# Editing a nanobody against an antitoxin

The surface we are looking at belongs to the antitoxin component of a toxin-antitoxin system. Our nanobody covers helical stretches and a loop, where a hydrophobic patch lies among charged and polar side chains.

Here is the target: MNDIVINKIQSIQRCIERARQEYRSDPDGFAVNHTLQDAAVLNVLRACEQAIDLANHVIHTYKMGIPTASTESFDLLLAKHVIDVALSEKLKQMVHFRNIVIHQYQRMDIEIVTSVIVSGLDDLVQFGDRVKEFIGER

And here is the starting nanobody: QVQLVESGGGLVQPGGSLRLSCAASGFTVSDYLMIWVRQAPGKGPEWIAYIWNGAAFNRDDSTKGRFTISRDNAKNTLYLQMTSLKPEDTALYYCARFDFAENSLGYRGPGTQVTVSS

Predicted complex (target, then binder):
């Protein structure tokens, strides 16, 4: 098992747990507490960045091509069967979420941000699991 | 070829129940954040329930405890179970697939009318 891969997967998991901890500290007040929102969103952004970094690390290590955009990285992983079509589409949506909120997350309905924190980030966990599975077969 | 088609609306008395359906084609509903939206005449759209990765979210405003979103992945169909209906629930109800690239309700159906009246 590659130590760099494991470290990136663990970083994704820590960021997800940190984002969820911020939400869970005050679920009823989250929609109006901008300090909690800022902290949770920062950890969501970090989780997304680590997933992109993990994808690019795998692409580089196994010589799968040269992506020109973060969403293209998942197309390369799909072509090499690291992930399936469904997960590729989910991960691209998470990259789109990251691109919107990196500038200002208030442009997005707070219920959508909340659903990403509570549920959408599970797609990044699934990604880590598929990478572990892929590397374990080598 | 993404298509969403709602059904199950109609005229119902106050206190009644309806189950709305949203049949999807051209994509797999379990892969996306899916939303039920309603729009009463002369009012803006109201996002009433969300489902993603098996977790469901309901607005806690006017519909809390009365409406339940669910999904049948085998039928690629989204549902909204409505109970204890009130005249203020009268609206056009439609489902939508949230589009993170556009930060919007990218694909939506034509809707199904729900009318709650004596």
């Amino acid at each position: 098992m590659n130590d760099i891969v494991i470290n990136k997967i663990q970083s994704i998991q820590r960021c997800i747990e940190r984002a969820r901890q911020e939400y869970r500290s005050d679920p009823d007040g989250f929609a109006v507490n901008h300090t909690l929102q800022d902290a949770a969103v920062l950890n969501v952004l970090r989780a997304c960045e680590q997933a992109i970094d993990l994808a690019n690390h795998v692409i580089h290590t196994y010589k799968m091509g040269i992506p020109t955009a973060s969403t293209e990285s998942f197309d390369l992983l799909l072509a090499k069967h690291v992930i399936d079509v469904a997960l590729s589409e989910k991960l691209k949506q998470m990259v789109h979420f990251r691109n919107i909120v990196i500038h200002q997350y208030q442009r997005m309905d707070i219920e959508i941000v909340t659903s990403v924190i509570v549920s959408g980030l599970d797609d990044l966990v699934q990604f880590g699991d598929r990478v572990k599975e892929f590397i374990g077969e080598r | 070829q993404v298509q969403l088609v709602e059904s199950g609306g109609g005229l119902v008395q106050p206190g009644g129940s309806l189950r709305l359906s949203c049949a999807a084609s051209g994509f797999t509903v379990s892969d996306y954040l899916m939303i039920w939206v309603r729009q009463a005449p002369g009012k803006g759209p109201e996002w009433i329930a969300y489902i993603w990765n098996g977790a469901a979210f309901n607005r806690d405003d006017s519909t809390k405890g009365r409406f339940t979103i669910s999904r049948d992945n085998a039928k690629n169909t989204l549902y909204l179970q409505m109970t204890s209906l009130k005249p203020e629930d009268t609206a056009l109800y439609y489902c939508a697939r949230f589009d993170f690239a556009e930060n919007s309700l990218g694909y939506r159906g034509p809707g199904t009318q729900v009318t709650v009246s004596s």

All structures and binding outcomes here are computational estimates, and none has been measured. Numbering runs sequentially along each chain, without an antibody scheme. Each step edits the best design so far, which we call the reference.

## N53S+F98S

We begin with N53S+F98S, and predicted affinity falls sharply. In the reference, N53 in CDR2 hydrogen-bonds to the target's D123 and S119 backbone, while F98 in CDR3 rests on target I112. Serines may be too short for these jobs, but the variant cannot be placed reliably.

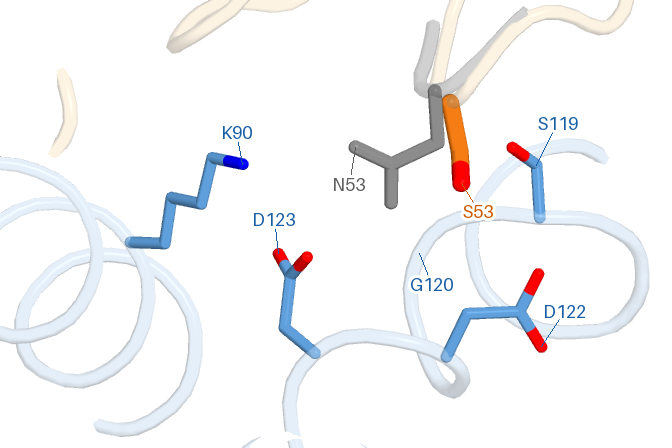
N53S overlaid on the reference pose near target S119 and D123, with the old side chain gray, the new one orange and target residues blue. Each close-up shows one of several predicted models, with close polar atoms joined by dashes; the text goes by what most predictions agree on, which may be fewer bonds.

## Y32L+R59F

Y32L+R59F ranks far lower. In CDR1, leucine gives up the tyrosine's contact with target Q93. In CDR2, phenylalanine still touches target E111 but cannot form the arginine's salt bridge. Either loss could matter.

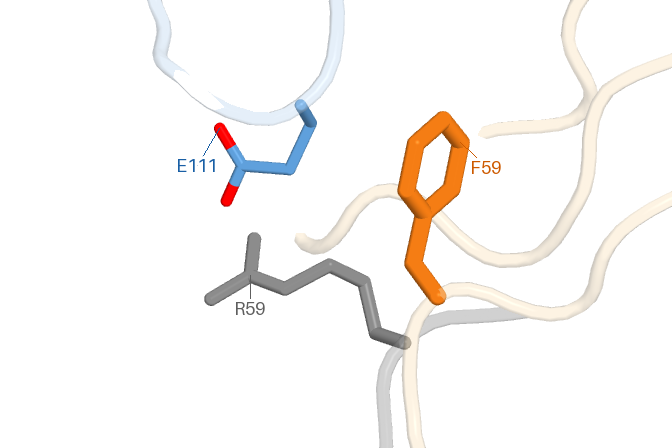
R59F beside target E111.

## W52I+G54D

With W52I+G54D, both in CDR2, predicted affinity rises. The smaller I52 leaves target M94 and V116 but keeps S115, G120 and the backbone hydrogen bond to S119, a residue D54 only grazes. Binder Y32 and Y50 gain hydrogen bonds to target E89 and E111 respectively, although salt bridges disappear elsewhere. Perhaps the interface settles differently. We carry both edits forward.

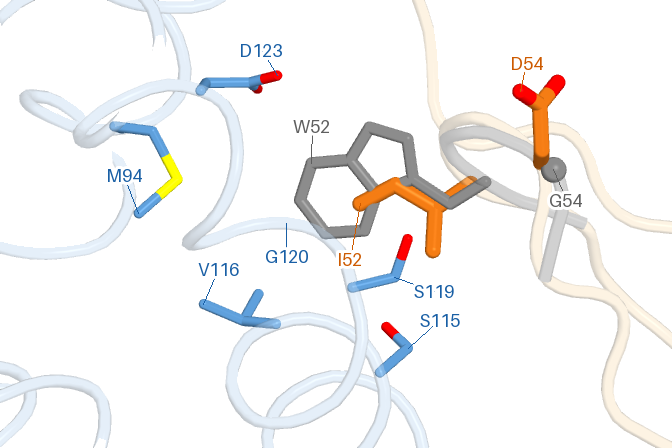
W52I+G54D near target M94, S115, V116, S119 and G120.

## Y32N+N53D

Y32N+N53D is predicted to be very harmful, and no dependable bound arrangement emerges. Y32 had reached target E89 and Q93, while N53 had bonded to target K90, S119 and D123. Aspartate would bring a negative charge beside D123, a plausible source of repulsion.

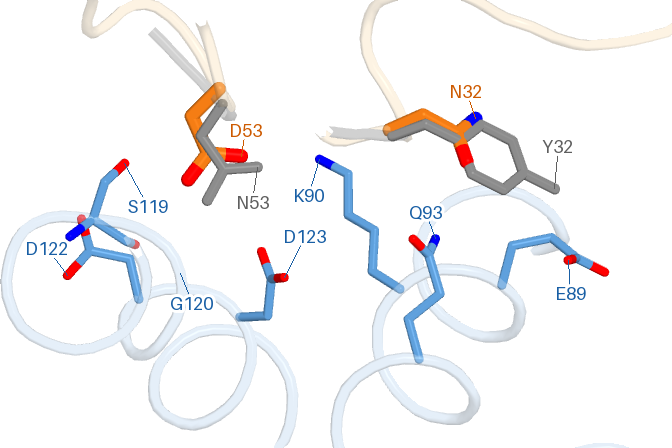
Y32N+N53D overlaid on the reference pose near target E89, Q93, S119 and D123.

## Y50Q+F98V

Predicted affinity decreases steeply with Y50Q+F98V. We remove the CDR2 tyrosine that hydrogen-bonds to target E111, along with the ring lying against target M108 and I112. The variant's placement is uncertain, so we cannot say what the replacements touch.

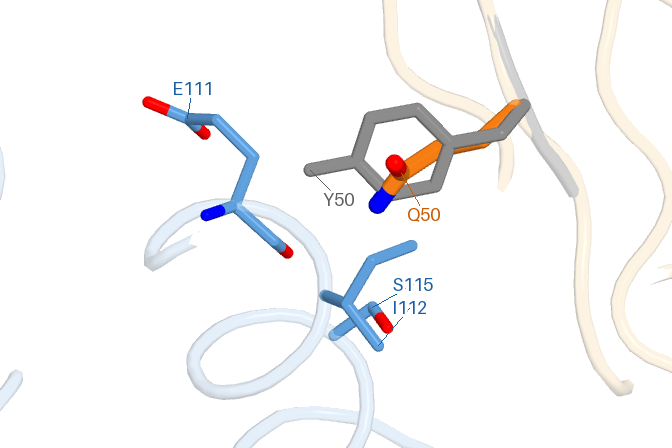
Y50Q overlaid on the reference pose beside target E111, I112 and S115.

## D31E+Y32L

Next, in CDR1, D31E+Y32L ranks lower. Contacts with target A86 and Q93 survive, but position 31 loses its backbone hydrogen bond to Q93, and leucine has no hydroxyl to offer target E89. The missing polar contacts may explain the decline.

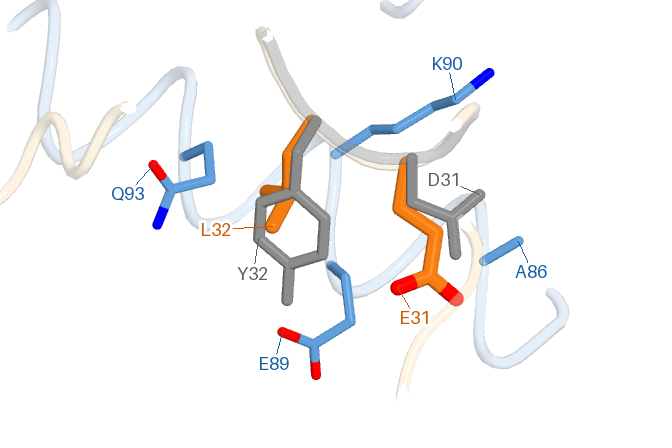
D31E+Y32L facing target A86, E89, K90 and Q93.

## Y50L

Y50L alone makes predicted affinity fall a long way. Leucine cannot reproduce the tyrosine's hydrogen bonds to the side chain and backbone of target E111. Those may matter in this particular reference, though we have no trustworthy model of the variant to check.

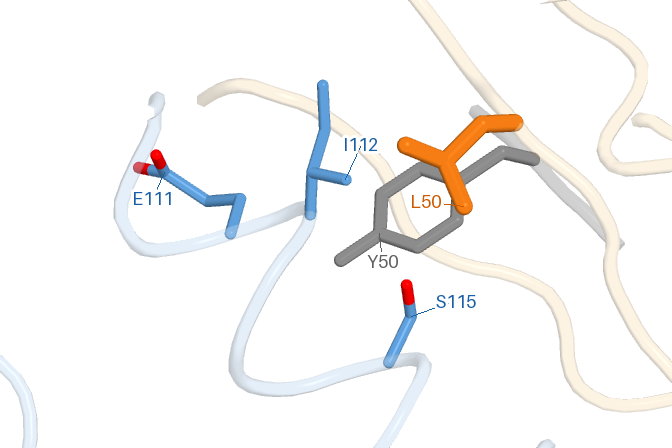
Y50L near target E111, I112 and S115.

## D31N

D31N is predicted to be helpful. Asparagine keeps the contact with target A86, adds K90 and hydrogen-bonds to E89, which binder Y32 releases. A neutral amide can donate a hydrogen bond to glutamate, whereas aspartate would tend to repel it. This becomes the reference.

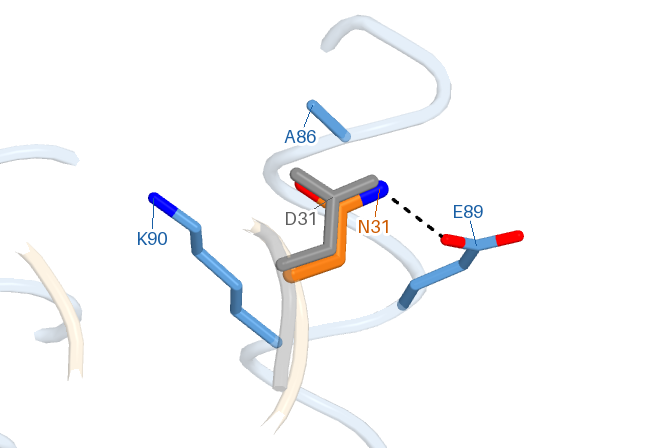
D31N beside target A86, E89 and K90.

## Y50L+I52L

With Y50L+I52L, predicted affinity increases. By now Y50 merely leans on target E111, without hydrogen bonds, and L50 reaches I112 as well. L52 keeps the isoleucine's contacts and adds target V116, suggesting a closer hydrophobic fit.

Notice that Y50L alone ranked far lower earlier. The difference could come from L52, from the intervening D31N, or from both. We keep both leucines.

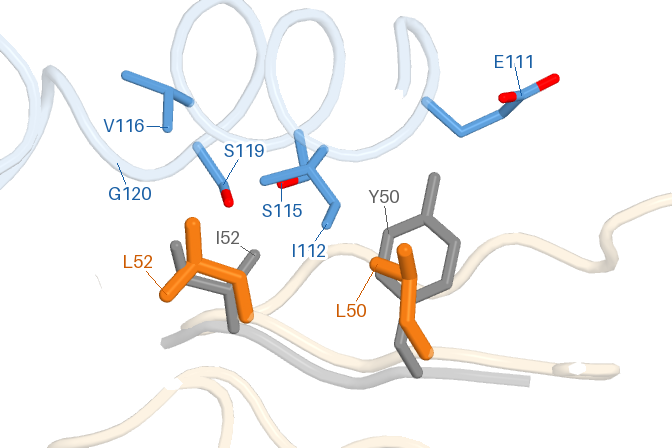
Y50L+I52L along target E111, I112, S115 and V116.

## L52Q+N53E

L52Q+N53E ranks far below the new reference. Q52 hydrogen-bonds to target S115 but abandons V116 and G120. E53 trades the asparagine's hydrogen bonds for a salt bridge to target K90, bringing its charge close to target D123. The new polar contacts apparently do not repay these costs.

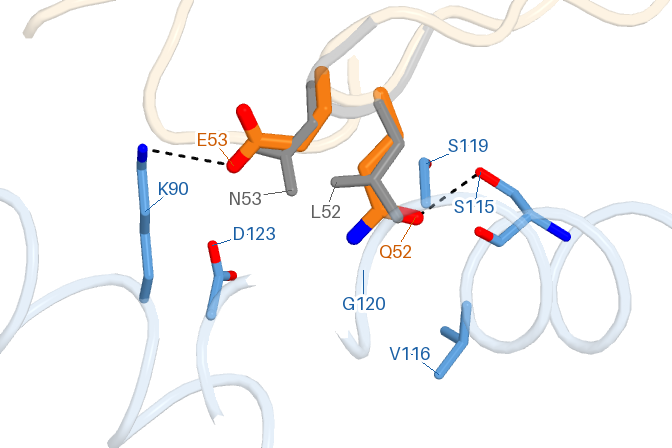
L52Q+N53E among target K90, S115, S119 and D123.

## F100V+N103W

In CDR3, F100V+N103W is predicted to do considerable harm. F100 spans target H96, F97, M108, I112 and V116, while valine reaches only H96 and F97. W103 covers some of that hydrophobic surface but loses the asparagine's hydrogen bond to the target's R107 backbone. Bulk at 103 seems unable to make up for what is removed.

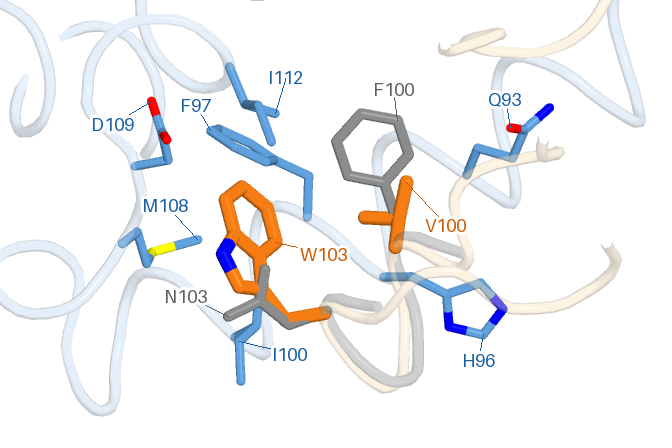
F100V+N103W near target H96, F97, I100, M108 and I112.

## Y32H

Y32H is predicted to be harmless, ranking about level. Histidine exchanges the tyrosine's contact with target Q93 for a hydrogen bond to E89, apparently an even trade. The reference keeps Y32.

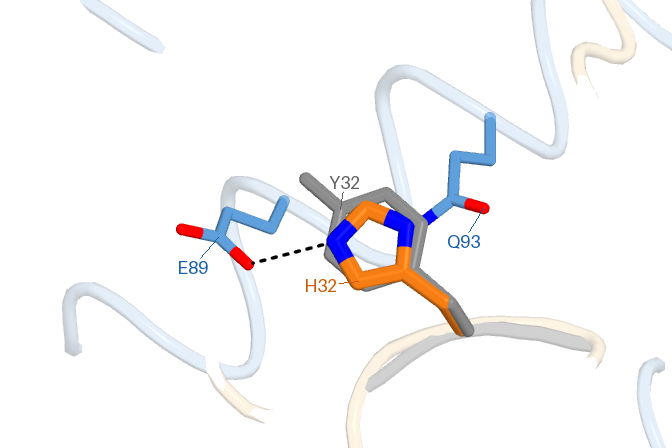
Y32H beside target E89 and Q93.

## N31Y+A101E

N31Y+A101E leaves predicted affinity essentially unchanged. Y31 lies against target A86 and E89 without the asparagine's hydrogen bonds, and E101 in CDR3 touches target H96 just as alanine does. A new hydrogen bond from binder N53 to target K90 may compensate. Neither edit is kept.

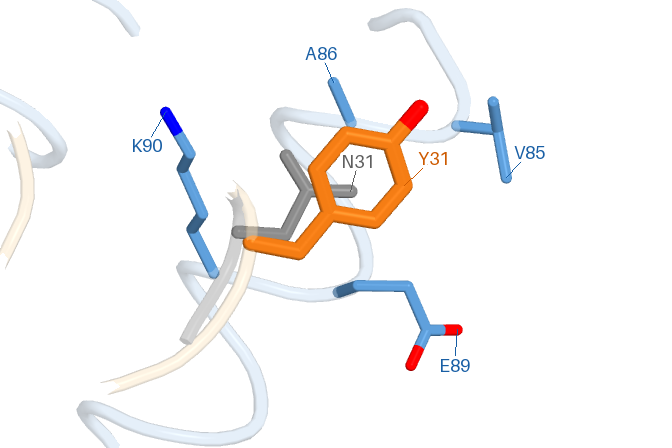
N31Y near target A86, E89 and K90.

## N53W+R59K

Predicted affinity falls heavily with N53W+R59K. Tryptophan contacts target K90 and S119 and still hydrogen-bonds to D123, but the bond to the S119 backbone is gone. Position 59 only brushes the target before and after, so 53 is the likelier cause, though this pair cannot prove it.

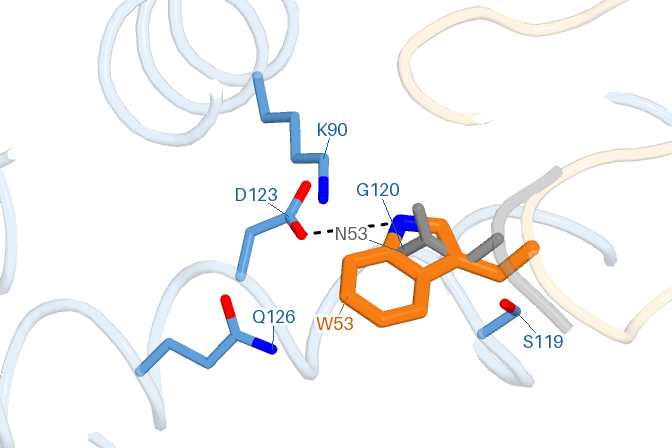
N53W among target K90, S119 and D123.

## N103R

N103R ranks much lower. Arginine reaches target I100 but gives up the M108 contact and the hydrogen bond to the R107 backbone. It also puts a positive charge near R107, while binder F98 and F100 lose some hydrophobic contact. Repulsion and a disturbed loop may both contribute.

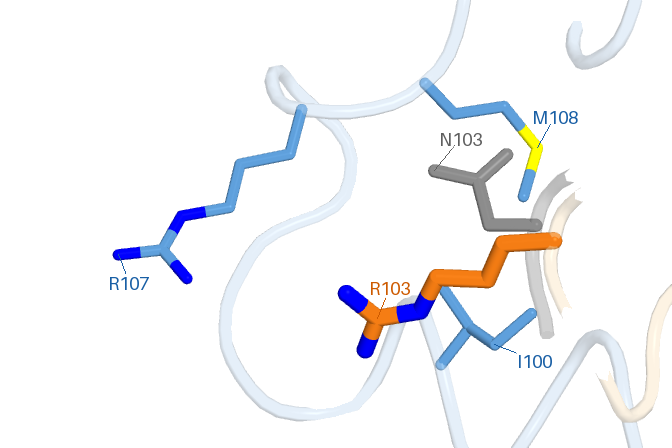
N103R beside target I100, R107 and M108.

## F57V+F100V

F57V+F100V is predicted to be strongly harmful, and the model finds no convincing placement. In the reference, F57 in CDR2 lies along target T114, S115 and V118, and F100 covers the hydrophobic patch. Valine is also nonpolar, but probably lacks the reach at one or both sites.

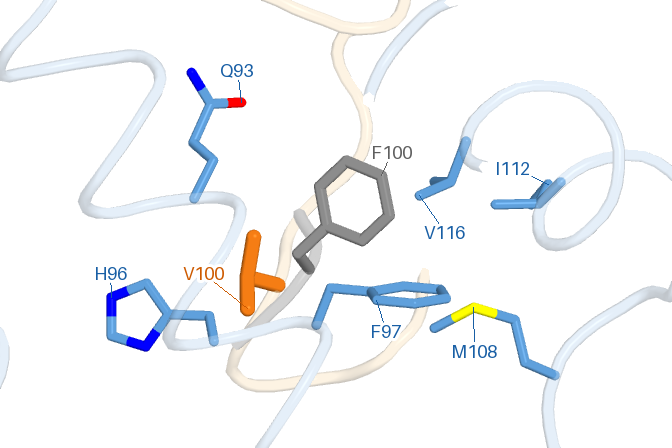
F100V overlaid on the reference pose near target H96, F97, M108, I112 and V116.

## N31E+A101M

With N31E+A101M, predicted affinity decreases. E31 retains target A86 and the backbone bond to Q93, but loses K90 and the hydrogen bond to E89. M101, like alanine, touches only target H96. This fits the idea that an acid is less welcome near E89, although the edits are not separated.

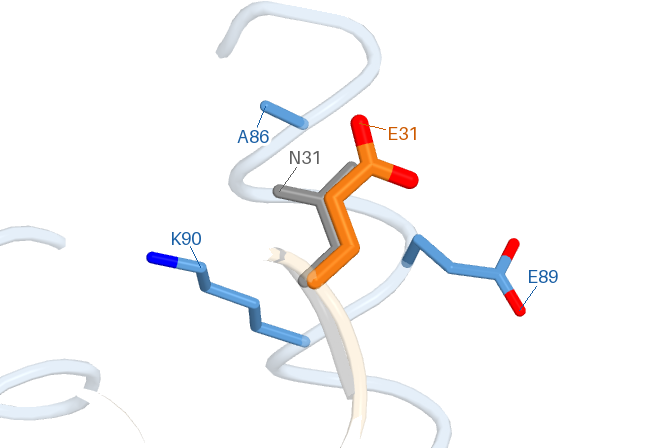
N31E beside target A86, E89 and K90.

## D31N+Y50L+W52L+G54D, and what this target wants

The best design carries D31N+Y50L+W52L+G54D. It ranks far higher than the start, and its interface is predicted with confidence.

Here is its sequence: QVQLVESGGGLVQPGGSLRLSCAASGFTVSNYLMIWVRQAPGKGPEWIALILNDAAFNRDDSTKGRFTISRDNAKNTLYLQMTSLKPEDTALYYCARFDFAENSLGYRGPGTQVTVSS

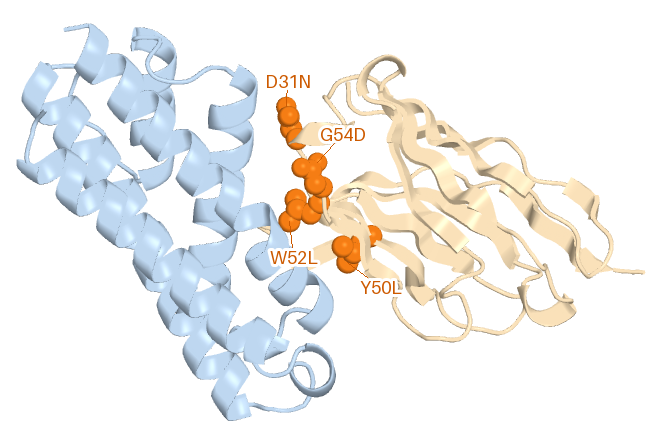
The final complex, with the target pale blue, the binder pale orange and side chains that differ from the start as orange spheres.

So what do the predictions favor? First, hydrophobic cover for the target's F97, M108, I112 and V116, supplied by binder L33, L50, L52, F98 and F100, with F57 farther along the helix. Every variant that shrinks one of those phenylalanines ranks far lower, though always with a second edit present. Leucine at 50 is favored only in the design that also has N31 and L52.

Second, they favor small, neutral amides around that patch: binder N31 for target E89, N53 for target S119 and D123, and N103 for the target's R107 backbone. There is some freedom on the binder, since H32 is tolerated, as are Y31 and E101 together.

Finally, the predictions argue against like charges facing each other. Avoid an acid at binder 31 near target E89 or at binder 53 near target D123, and avoid arginine at binder 103 beside target R107.